Improving an antibody Fv against an HPt domain

The target is an HPt domain-containing protein from Flavobacteriaceae.

Target sequence: MGVYSIQKIDELSGGDADFALSIIQVFLEETPQDMYSLEQAIAAENHTLIYQAAHKIKPNVDLLGMVRTHQLILGIEQQGRSNGDLQQIRSDFAESKELLAKAMEQIKVDYKLD

Starting Fv, numbered sequentially along each chain: VH: QVQLVQSGAEVKKPGASVKVSCKASGYDFTNDDLHWVRQAPGQGLEWMGEIDPLYGIANYNEKFKSRVTMTRDTSTSTVYMELSSLRSEDTAVYYCARFIVFLMHHLWGQGTTVTVSS VL: DIQMTQSPSSLSASVGDRVTITCRASQGFIFPQAWYQQKPGKAPKLLIYSGRFRFTGVPSRFSGSGSGTDFTFTISSLQPEDIATYYCQQLDSTPITFGQGTKLEIK

Predicted starting complex, target first:
Amino acid sequence: MGVYSIQKIDELSGGDADFALSIIQVFLEETPQDMYSLEQAIAAENHTLIYQAAHKIKPNVDLLGMVRTHQLILGIEQQGRSNGDLQQIRSDFAESKELLAKAMEQIKVDYKLD
Amino acid sequence: QVQLVQSGAEVKKPGASVKVSCKASGYDFTNDDLHWVRQAPGQGLEWMGEIDPLYGIANYNEKFKSRVTMTRDTSTSTVYMELSSLRSEDTAVYYCARFIVFLMHHLWGQGTTVTVSS
Amino acid sequence: DIQMTQSPSSLSASVGDRVTITCRASQGFIFPQAWYQQKPGKAPKLLIYSGRFRFTGVPSRFSGSGSGTDFTFTISSLQPEDIATYYCQQLDSTPITFGQGTKLEIK
Repeated sequence: MGVYSIQKIDELSGGDADFALSIIQVFLEETPQDMYSLEQAIAAENHTLIYQAAHKIKPNVDLLGMVRTHQLILGIEQQGRSNGDLQQIRSDFAESKELLAKAMEQIKVDYKLD
Repeated sequence: QVQLVQSGAEVKKPGASVKVSCKASGYDFTNDDLHWVRQAPGQGLEWMGEIDPLYGIANYNEKFKSRVTMTRDTSTSTVYMELSSLRSEDTAVYYCARFIVFLMHHLWGQGTTVTVSS
Repeated sequence: DIQMTQSPSSLSASVGDRVTITCRASQGFIFPQAWYQQKPGKAPKLLIYSGRFRFTGVPSRFSGSGSGTDFTFTISSLQPEDIATYYCQQLDSTPITFGQGTKLEIK
């Protein structure tokens, strides 16, 4: 079980390697901005913005097979929707940020990107 | 097989309402937003709104907000778009489409023709 | 609201021609952006996502480029099966908006 997987991308595309690379490039370009937006929403203690930012990230981490990160982001999304516990949100965000950083570094190594 | 299957064609009189369904299969229905886009005959594409099927939260184009309602039934993996106070200019094909930010609207239903005539 | 203005609204070209369609956003820095092909009686089909990448299965003669407010869609060598209407789309902000479309015909 790796830190990410392209299995869902391959299932969608029938194993199109160029398409998988393209999705990975978009992921690497967008994820820092999306995580920053979620971080800012949490700092503002704004549950609506927390929901919106997590909602944007959720399908992307799922597509890349990041199971634990997906669970954390889904939990943050649910807490944002329900005006949930900010301490739990902060804890889950910190773990998701660490896991995303690991996954993004491994992707860059695997695909020889920077 | 991943697909979106919409309800059949409708003929309505002005002032009536129409409710179009869109049934998702082959993926986790609650993972991604579903969008509604319409196309009047000979015209372009017009976004009507979106729904998050996990929570039932909809976001409408302001143009339609007073007349449109989007709902879902998670037990049947189906979303609905209801448009009220129909006018002849609401004659169009109505599409549902799956949205993933990276993949845009990569999966579309077959479309539902709604004809509004007196 | 962000308006997407496509040019031209229609064009006629020969098989083998290079075809170029442009799309301009009324404001902002548009990201993400997409191009769709629609044949009569069919739902739109995604060709280009994030302004430049082909969706899986899309022939290499189709390409997209651009950033900010100006986007270009190109068919490098027009084929008979490319007769369709083409739409640009912005997904940066709601309401999501499409260009008015470009109807492409073969001479």

Every contact and binding outcome described here comes from predicted structures, and none has been measured.

The first candidate, VL Ser50→Leu + VL Phe53→Leu, ranks worse than the starting design, which remains the reference until a candidate outranks it. VL Leu50 settles against target Val26, but VL Leu53 only grazes the helix where the phenylalanine covered target Ser22, Gln25 and Val26. The lost ring may be worth more than the added contact.

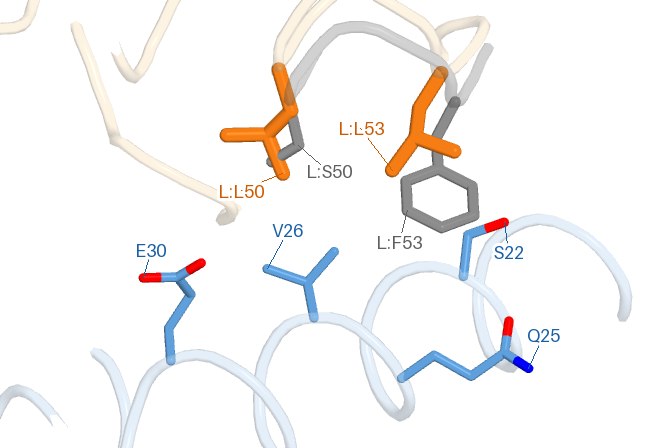
VL Phe53→Leu + VL Ser50→Leu beside target Ser22, Gln25, Val26 and Glu30, with old side chains gray, new ones orange and target residues blue. Here and below, any dashes link polar atoms that lie close in one sampled model; only those that persist from model to model count as bonds in the text.

VH Tyr55→Asn + VH Phe102→Gln + VH Leu103→Phe + VL Arg52→His ranks far worse. The small VH Asn55 gives up the tyrosine's packing against target Tyr51, Glu77, Gln78 and Arg81. VH Gln102 hydrogen-bonds to target Asn60 but leaves the nonpolar Val26 and Phe27, while VL His52 loses the salt bridge to target Glu29. The pose shifts, and no single substitution can be blamed.

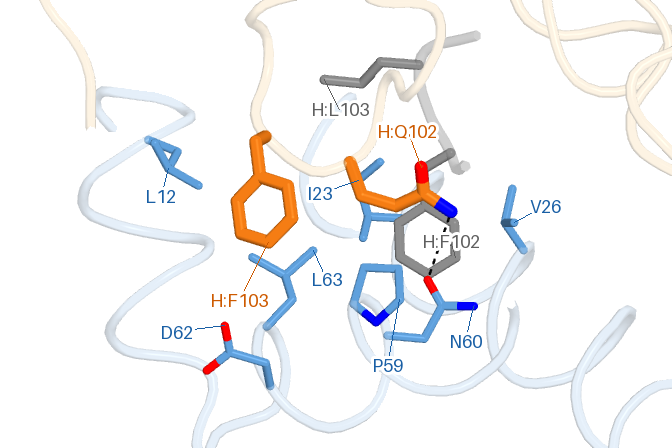
VH Phe102→Gln + VH Leu103→Phe near target Ile23, Pro59, Asn60 and Leu63, with the old binder laid onto the new pose.

VH Leu54→Trp + VH Phe102→Trp is expected to hurt greatly. Neither tryptophan finds a steady contact. VH Leu54 was marginal already, but VH Phe102 nestled among target Ile23, Val26, Phe27 and Asn60, a site that may be too small for an indole.

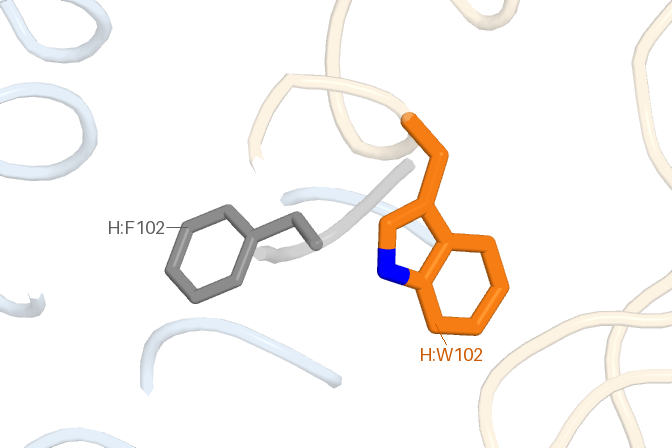
VH Phe102→Trp, with the old binder laid onto the new pose.

With VH Phe102→Asn + VL Arg52→Glu, the design ranks far worse. The Fv cannot be placed reliably, so only the old contacts offer clues. A polar amide probably suits target Ile23, Val26 and Phe27 poorly, and glutamate could repel target Glu29, which the arginine attracted.

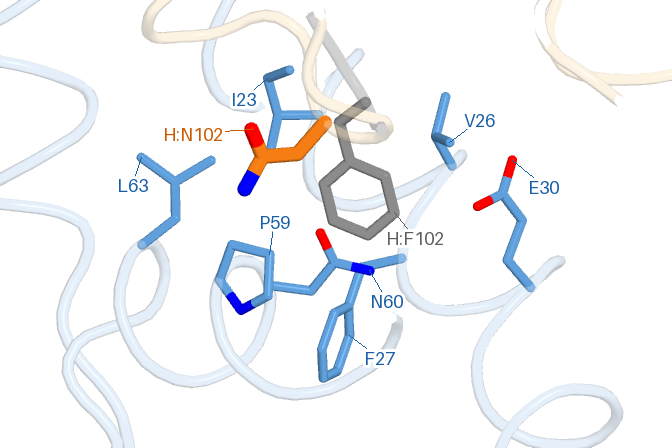
VH Phe102→Asn laid onto the reference pose, near target Ile23, Val26, Phe27 and Asn60.

The candidate VH Asn31→Trp + VH Tyr55→Asn ranks far below the reference. VH Trp31 keeps a hydrogen bond to target Asp62 and adds packing against Leu12 and Leu63. However, the tyrosine's contacts largely vanish, and nearby VH Asp52 trades its hydrogen bonds to target Tyr51 and His55 for a salt bridge to Lys58. The losses in CDR-H2 appear to outweigh the gains.

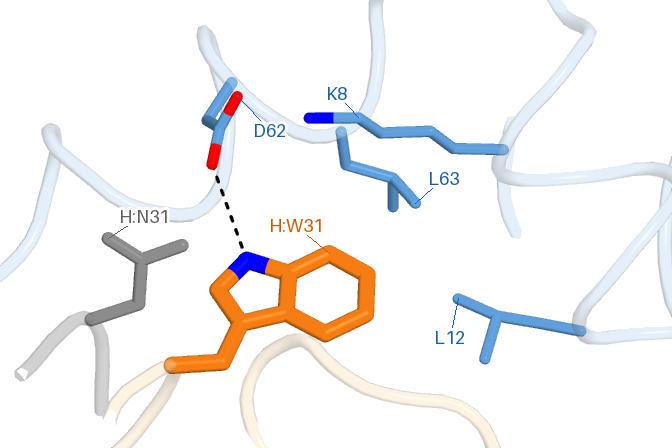
VH Asn31→Trp beside target Lys8, Leu12, Asp62 and Leu63.

Combining VH Val101→His + VL Tyr49→Asp + VL Ser50→Ile + VL Phe55→Tyr is expected to hurt badly. The framework residue VL Tyr49 lay against target Phe19 and Ile23, with VL Phe55 also covering that phenylalanine, and neither replacement holds a contact. VL Ile50 takes over this hydrophobic patch, but the Fv moves and VH loses hydrogen bonds to target His55 and Asp62.

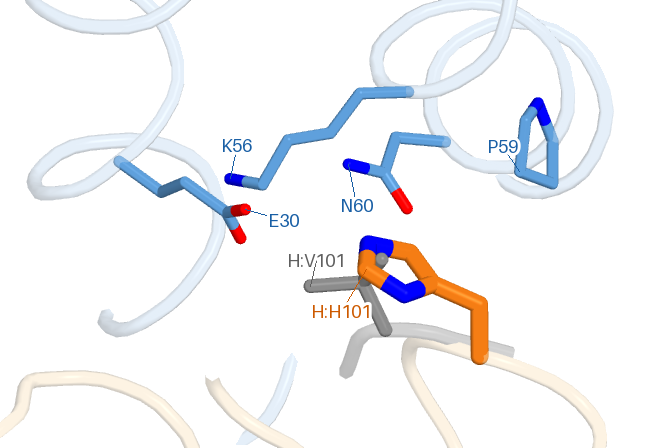
VH Val101→His among target Glu30, Lys56, Pro59 and Asn60.

VH Asp33→Gly + VH Tyr55→Met + VL Phe53→His + VL Thr56→His ranks much worse. The histidines preserve most of the old contacts, which points toward VH as the cause. There, glycine removes a hydrogen bond to target His55, VH Asp52 lets go of the same histidine, and methionine reaches target Tyr51 and Arg81 but no longer Glu77 or Gln78.

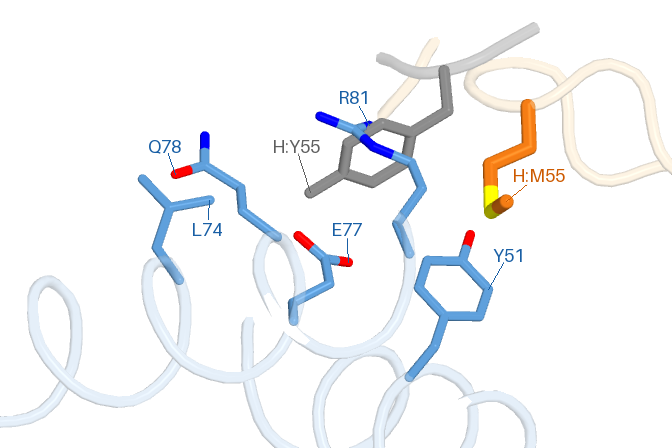
VH Tyr55→Met with target Tyr51, Glu77, Gln78 and Arg81.

VH Val101→Ile + VH Phe102→Leu ranks about level with the reference and is not carried forward. VH Ile101 loses the valine's contact with target Lys56, while VH Leu102 meets target Ile23, Val26, Phe27 and Asn60 just as phenylalanine did. This CDR-H3 position seems to need a hydrophobic side chain that fits, whether or not it is aromatic.

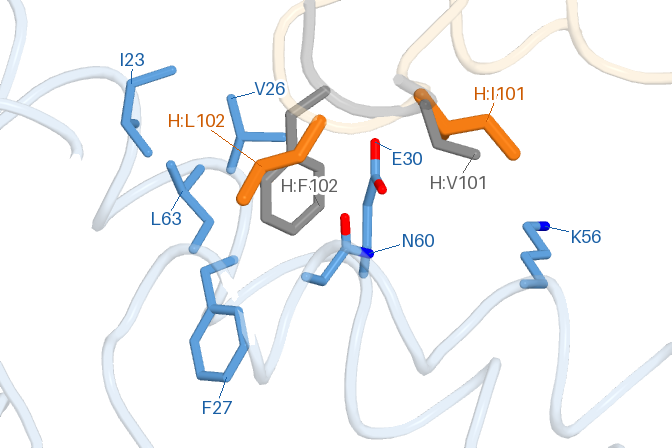
VH Phe102→Leu + VH Val101→Ile near target Ile23, Val26, Phe27, Lys56 and Asn60.

The pairing VH Tyr55→Gly + VH Phe102→Leu ranks worse. Leucine retains most of its site, whereas glycine has no side chain to lay against target Tyr51, Glu77, Gln78 and Arg81. Since the same leucine was tolerated in the preceding candidate, the missing tyrosine is the likelier cause.

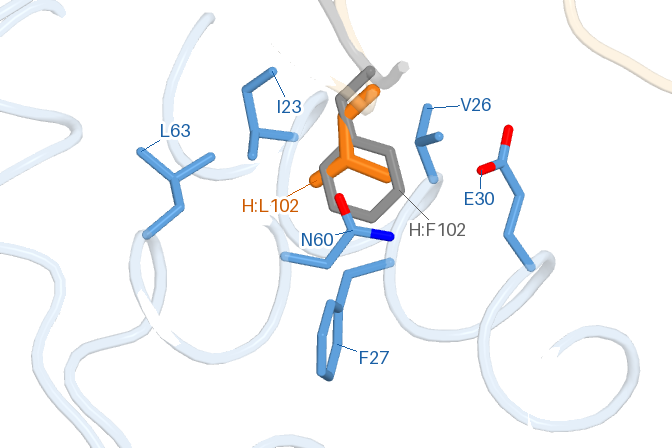
VH Phe102→Leu beside target Ile23, Val26, Phe27 and Asn60.

VH Tyr55→Phe + VH Leu103→Asn leaves the ranking essentially unchanged, and the reference stays. VH Phe55 keeps the tyrosine's packing without its hydrogen bonds to target Glu77 and the Gln78 backbone, suggesting that the ring matters more than the hydroxyl. VH Asn103 withdraws from target Phe19 and Ile23, a loss perhaps offset by VH Val101 reaching target Pro59 and Leu63.

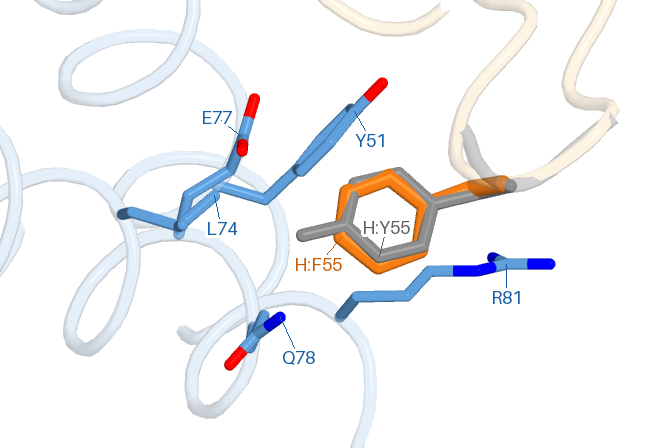
VH Tyr55→Phe among target Tyr51, Glu77, Gln78 and Arg81.

VH Asp33→Tyr + VH Leu103→Phe is expected to hurt substantially. VH Tyr33 still rests against target His55 but lacks the aspartate's hydrogen bond, and VH Phe103 leaves target Phe19 and Ile23 to skim Leu12. Because the leucine's contacts seemed dispensable before, the lost bond is a plausible cause, although the bulk of either ring may contribute.

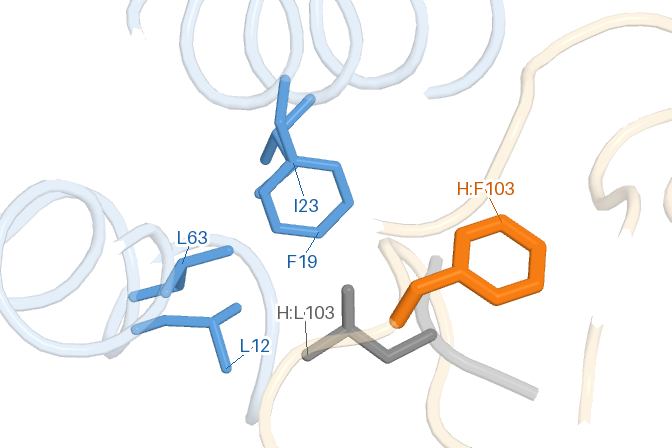
VH Leu103→Phe near target Leu12, Phe19, Ile23 and Leu63.

For VH Asn31→Asp + VH Asp33→Asn + VH Tyr55→Arg + VH Phe102→Tyr, the ranking is far worse. The modelled complex is too uncertain to show new contacts. In the reference pose, VH Asp31 would face target Asp62 and VH Arg55 would lie near target Arg81, so charge repulsion is one possibility.

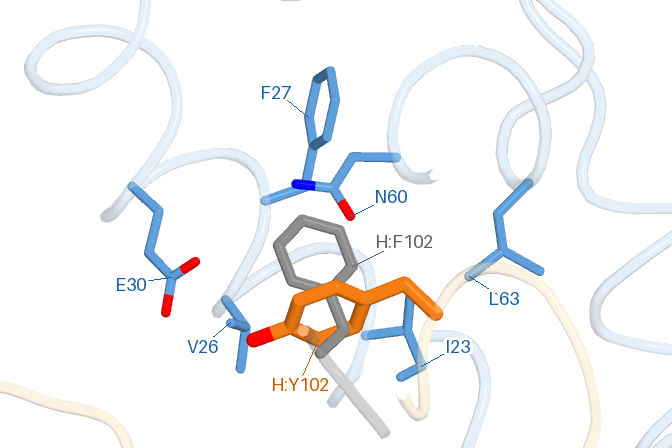
VH Phe102→Tyr laid onto the reference pose, beside target Ile23, Val26, Phe27 and Asn60.

VH Asp52→Leu + VL Phe53→Tyr + VL Phe55→Met + VL Thr56→Val ranks far worse, and no dependable pose emerges. Leucine cannot reproduce the aspartate's hydrogen bonds to target Tyr51 and His55, nor valine the threonine's bond to target Asp16. These losses may matter, but their effects cannot be separated.

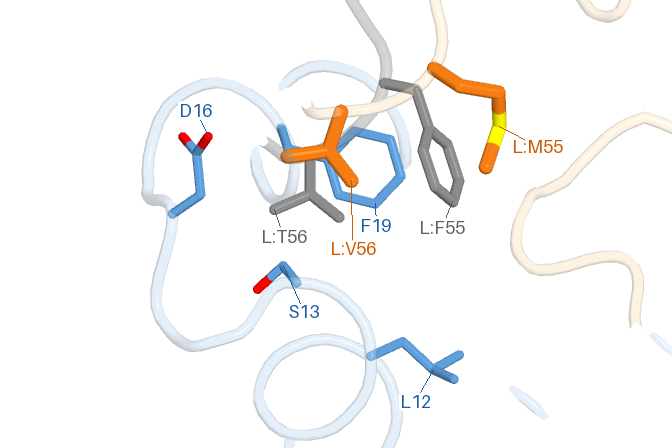
VL Thr56→Val + VL Phe55→Met with target Leu12, Ser13, Asp16 and Phe19.

Together, VH Thr30→Leu + VH Asp33→His + VH Val101→Ile + VL Arg52→Ile are expected to hurt severely. The placement of the Fv is unresolved. VH Thr30 only brushed target Lys58 and VH Ile101 was tolerated earlier, so suspicion falls on removing the acidic partner of target His55 and the basic partner of target Glu29.

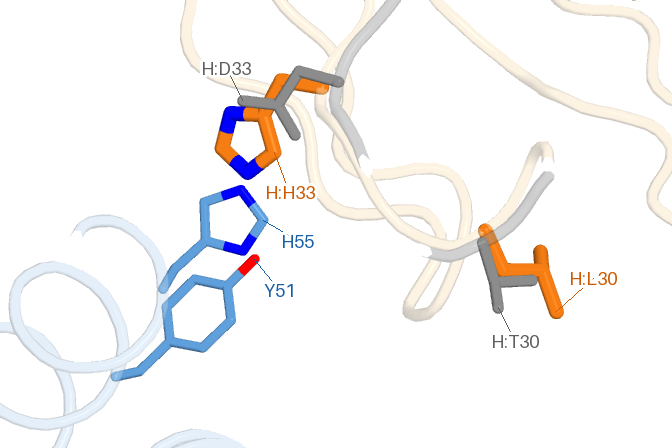
VH Asp33→His + VH Thr30→Leu near target Tyr51 and His55.

The candidate VH Asp33→Gly + VL Ser50→Leu ranks much worse, with no trustworthy geometry to explain why. Glycine deletes the carboxylate that bonded to target His55, and leucine adds bulk where serine lightly touched target Val26 and Glu30. Each has appeared in a poorer candidate already, so either could be responsible.

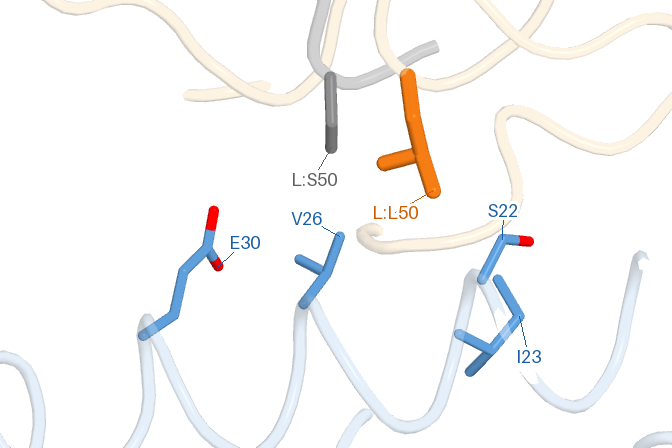
VL Ser50→Leu beside target Ser22, Ile23, Val26 and Glu30.

VH Ile57→Asp + VH Val101→Gly ranks better and becomes the reference. Where isoleucine merely leaned on target Tyr51 and Arg81, aspartate accepts a hydrogen bond from the former and forms a salt bridge with the latter. VH Gly101 gives up target Lys56 but may let CDR-H3 settle differently, since the VH Phe102 backbone now hydrogen-bonds to target Asn60 and VH Leu103 reaches target Leu63. Hydrogen bonds from VH Asn31 to target Asp62 and from VH Asp52 to target Tyr51 are lost. Either substitution, or both, may account for the net gain.

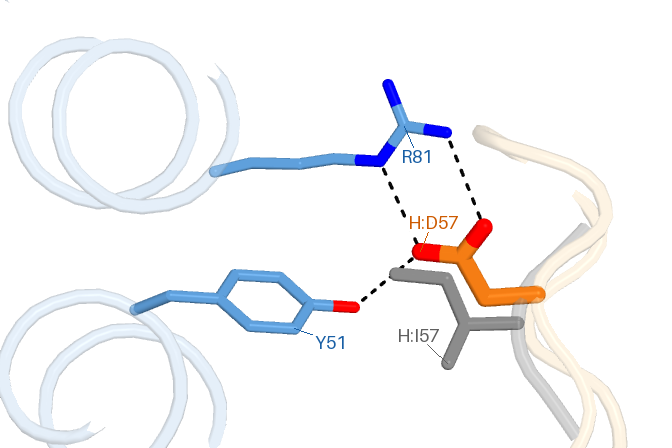
VH Ile57→Asp with target Tyr51 and Arg81.

Built on this reference, VH Asn31→Ser + VH Ile100→Gln + VH Phe102→Ile + VL Phe53→Tyr is expected to help and is carried forward. VH Ile102 keeps the packing against target Val26, Phe27 and Asn60 and the backbone hydrogen bond, while exchanging target Glu30 for Ile23, plausibly a better hydrophobic match. VH Ser31 and VH Gln100 remain peripheral, and VL Tyr53 covers target Ser22 and Val26 but not Gln25. Nearby, VL Tyr49 moves its hydrogen bond from target Ser22 to the Ile23 backbone. These modest rearrangements do not single out a cause.

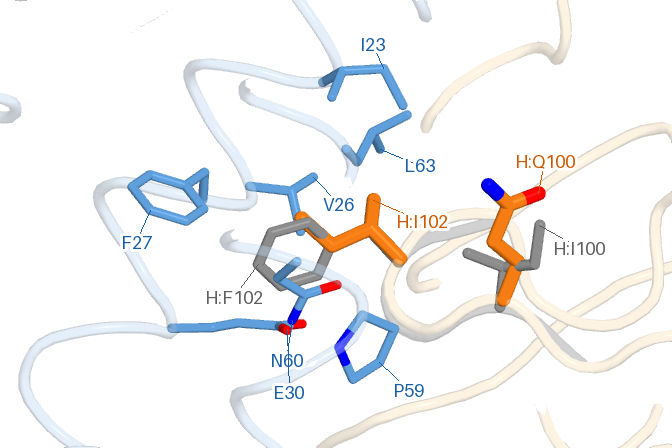
VH Phe102→Ile + VH Ile100→Gln among target Ile23, Val26, Phe27, Pro59 and Asn60.

This candidate is the best overall, ranking far better than the start with a confidently predicted interface. It carries VH Asn31→Ser + VH Ile57→Asp + VH Ile100→Gln + VH Val101→Gly + VH Phe102→Ile + VL Phe53→Tyr.

Final Fv: VH: QVQLVQSGAEVKKPGASVKVSCKASGYDFTSDDLHWVRQAPGQGLEWMGEIDPLYGDANYNEKFKSRVTMTRDTSTSTVYMELSSLRSEDTAVYYCARFQGILMHHLWGQGTTVTVSS VL: DIQMTQSPSSLSASVGDRVTITCRASQGFIFPQAWYQQKPGKAPKLLIYSGRYRFTGVPSRFSGSGSGTDFTFTISSLQPEDIATYYCQQLDSTPITFGQGTKLEIK

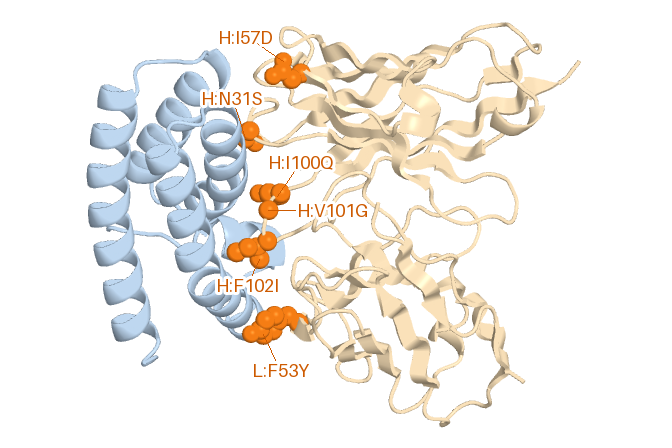
The whole final complex, with the target pale blue, the binder pale orange and side chains that differ from the start as orange spheres.

Against this target, the predictions favor a hydrophobic center with matched polar contacts around it, although no substitution is tested alone. At VH 102 they favor isoleucine, leucine or phenylalanine against target Ile23, Val26 and Phe27, with glycine before it in the best designs. Aromatic residues at VL 49, 53 and 55 cover the target helix from Phe19 to Val26, while tyrosine or phenylalanine at VH 55 lies against target Tyr51, Glu77 and Arg81. The favored polar pairs are VH Asp33 with target His55, VH Asp57 with target Arg81, VL Arg52 with target Glu29, and VL Thr56 with target Asp16.

The changes to avoid are those seen only in candidates predicted to be poorer: replacing VH Asp33 or VL Arg52, removing the ring at VH 55, putting a bulky aliphatic residue at VL 50, and placing a polar or oversized side chain at VH 102.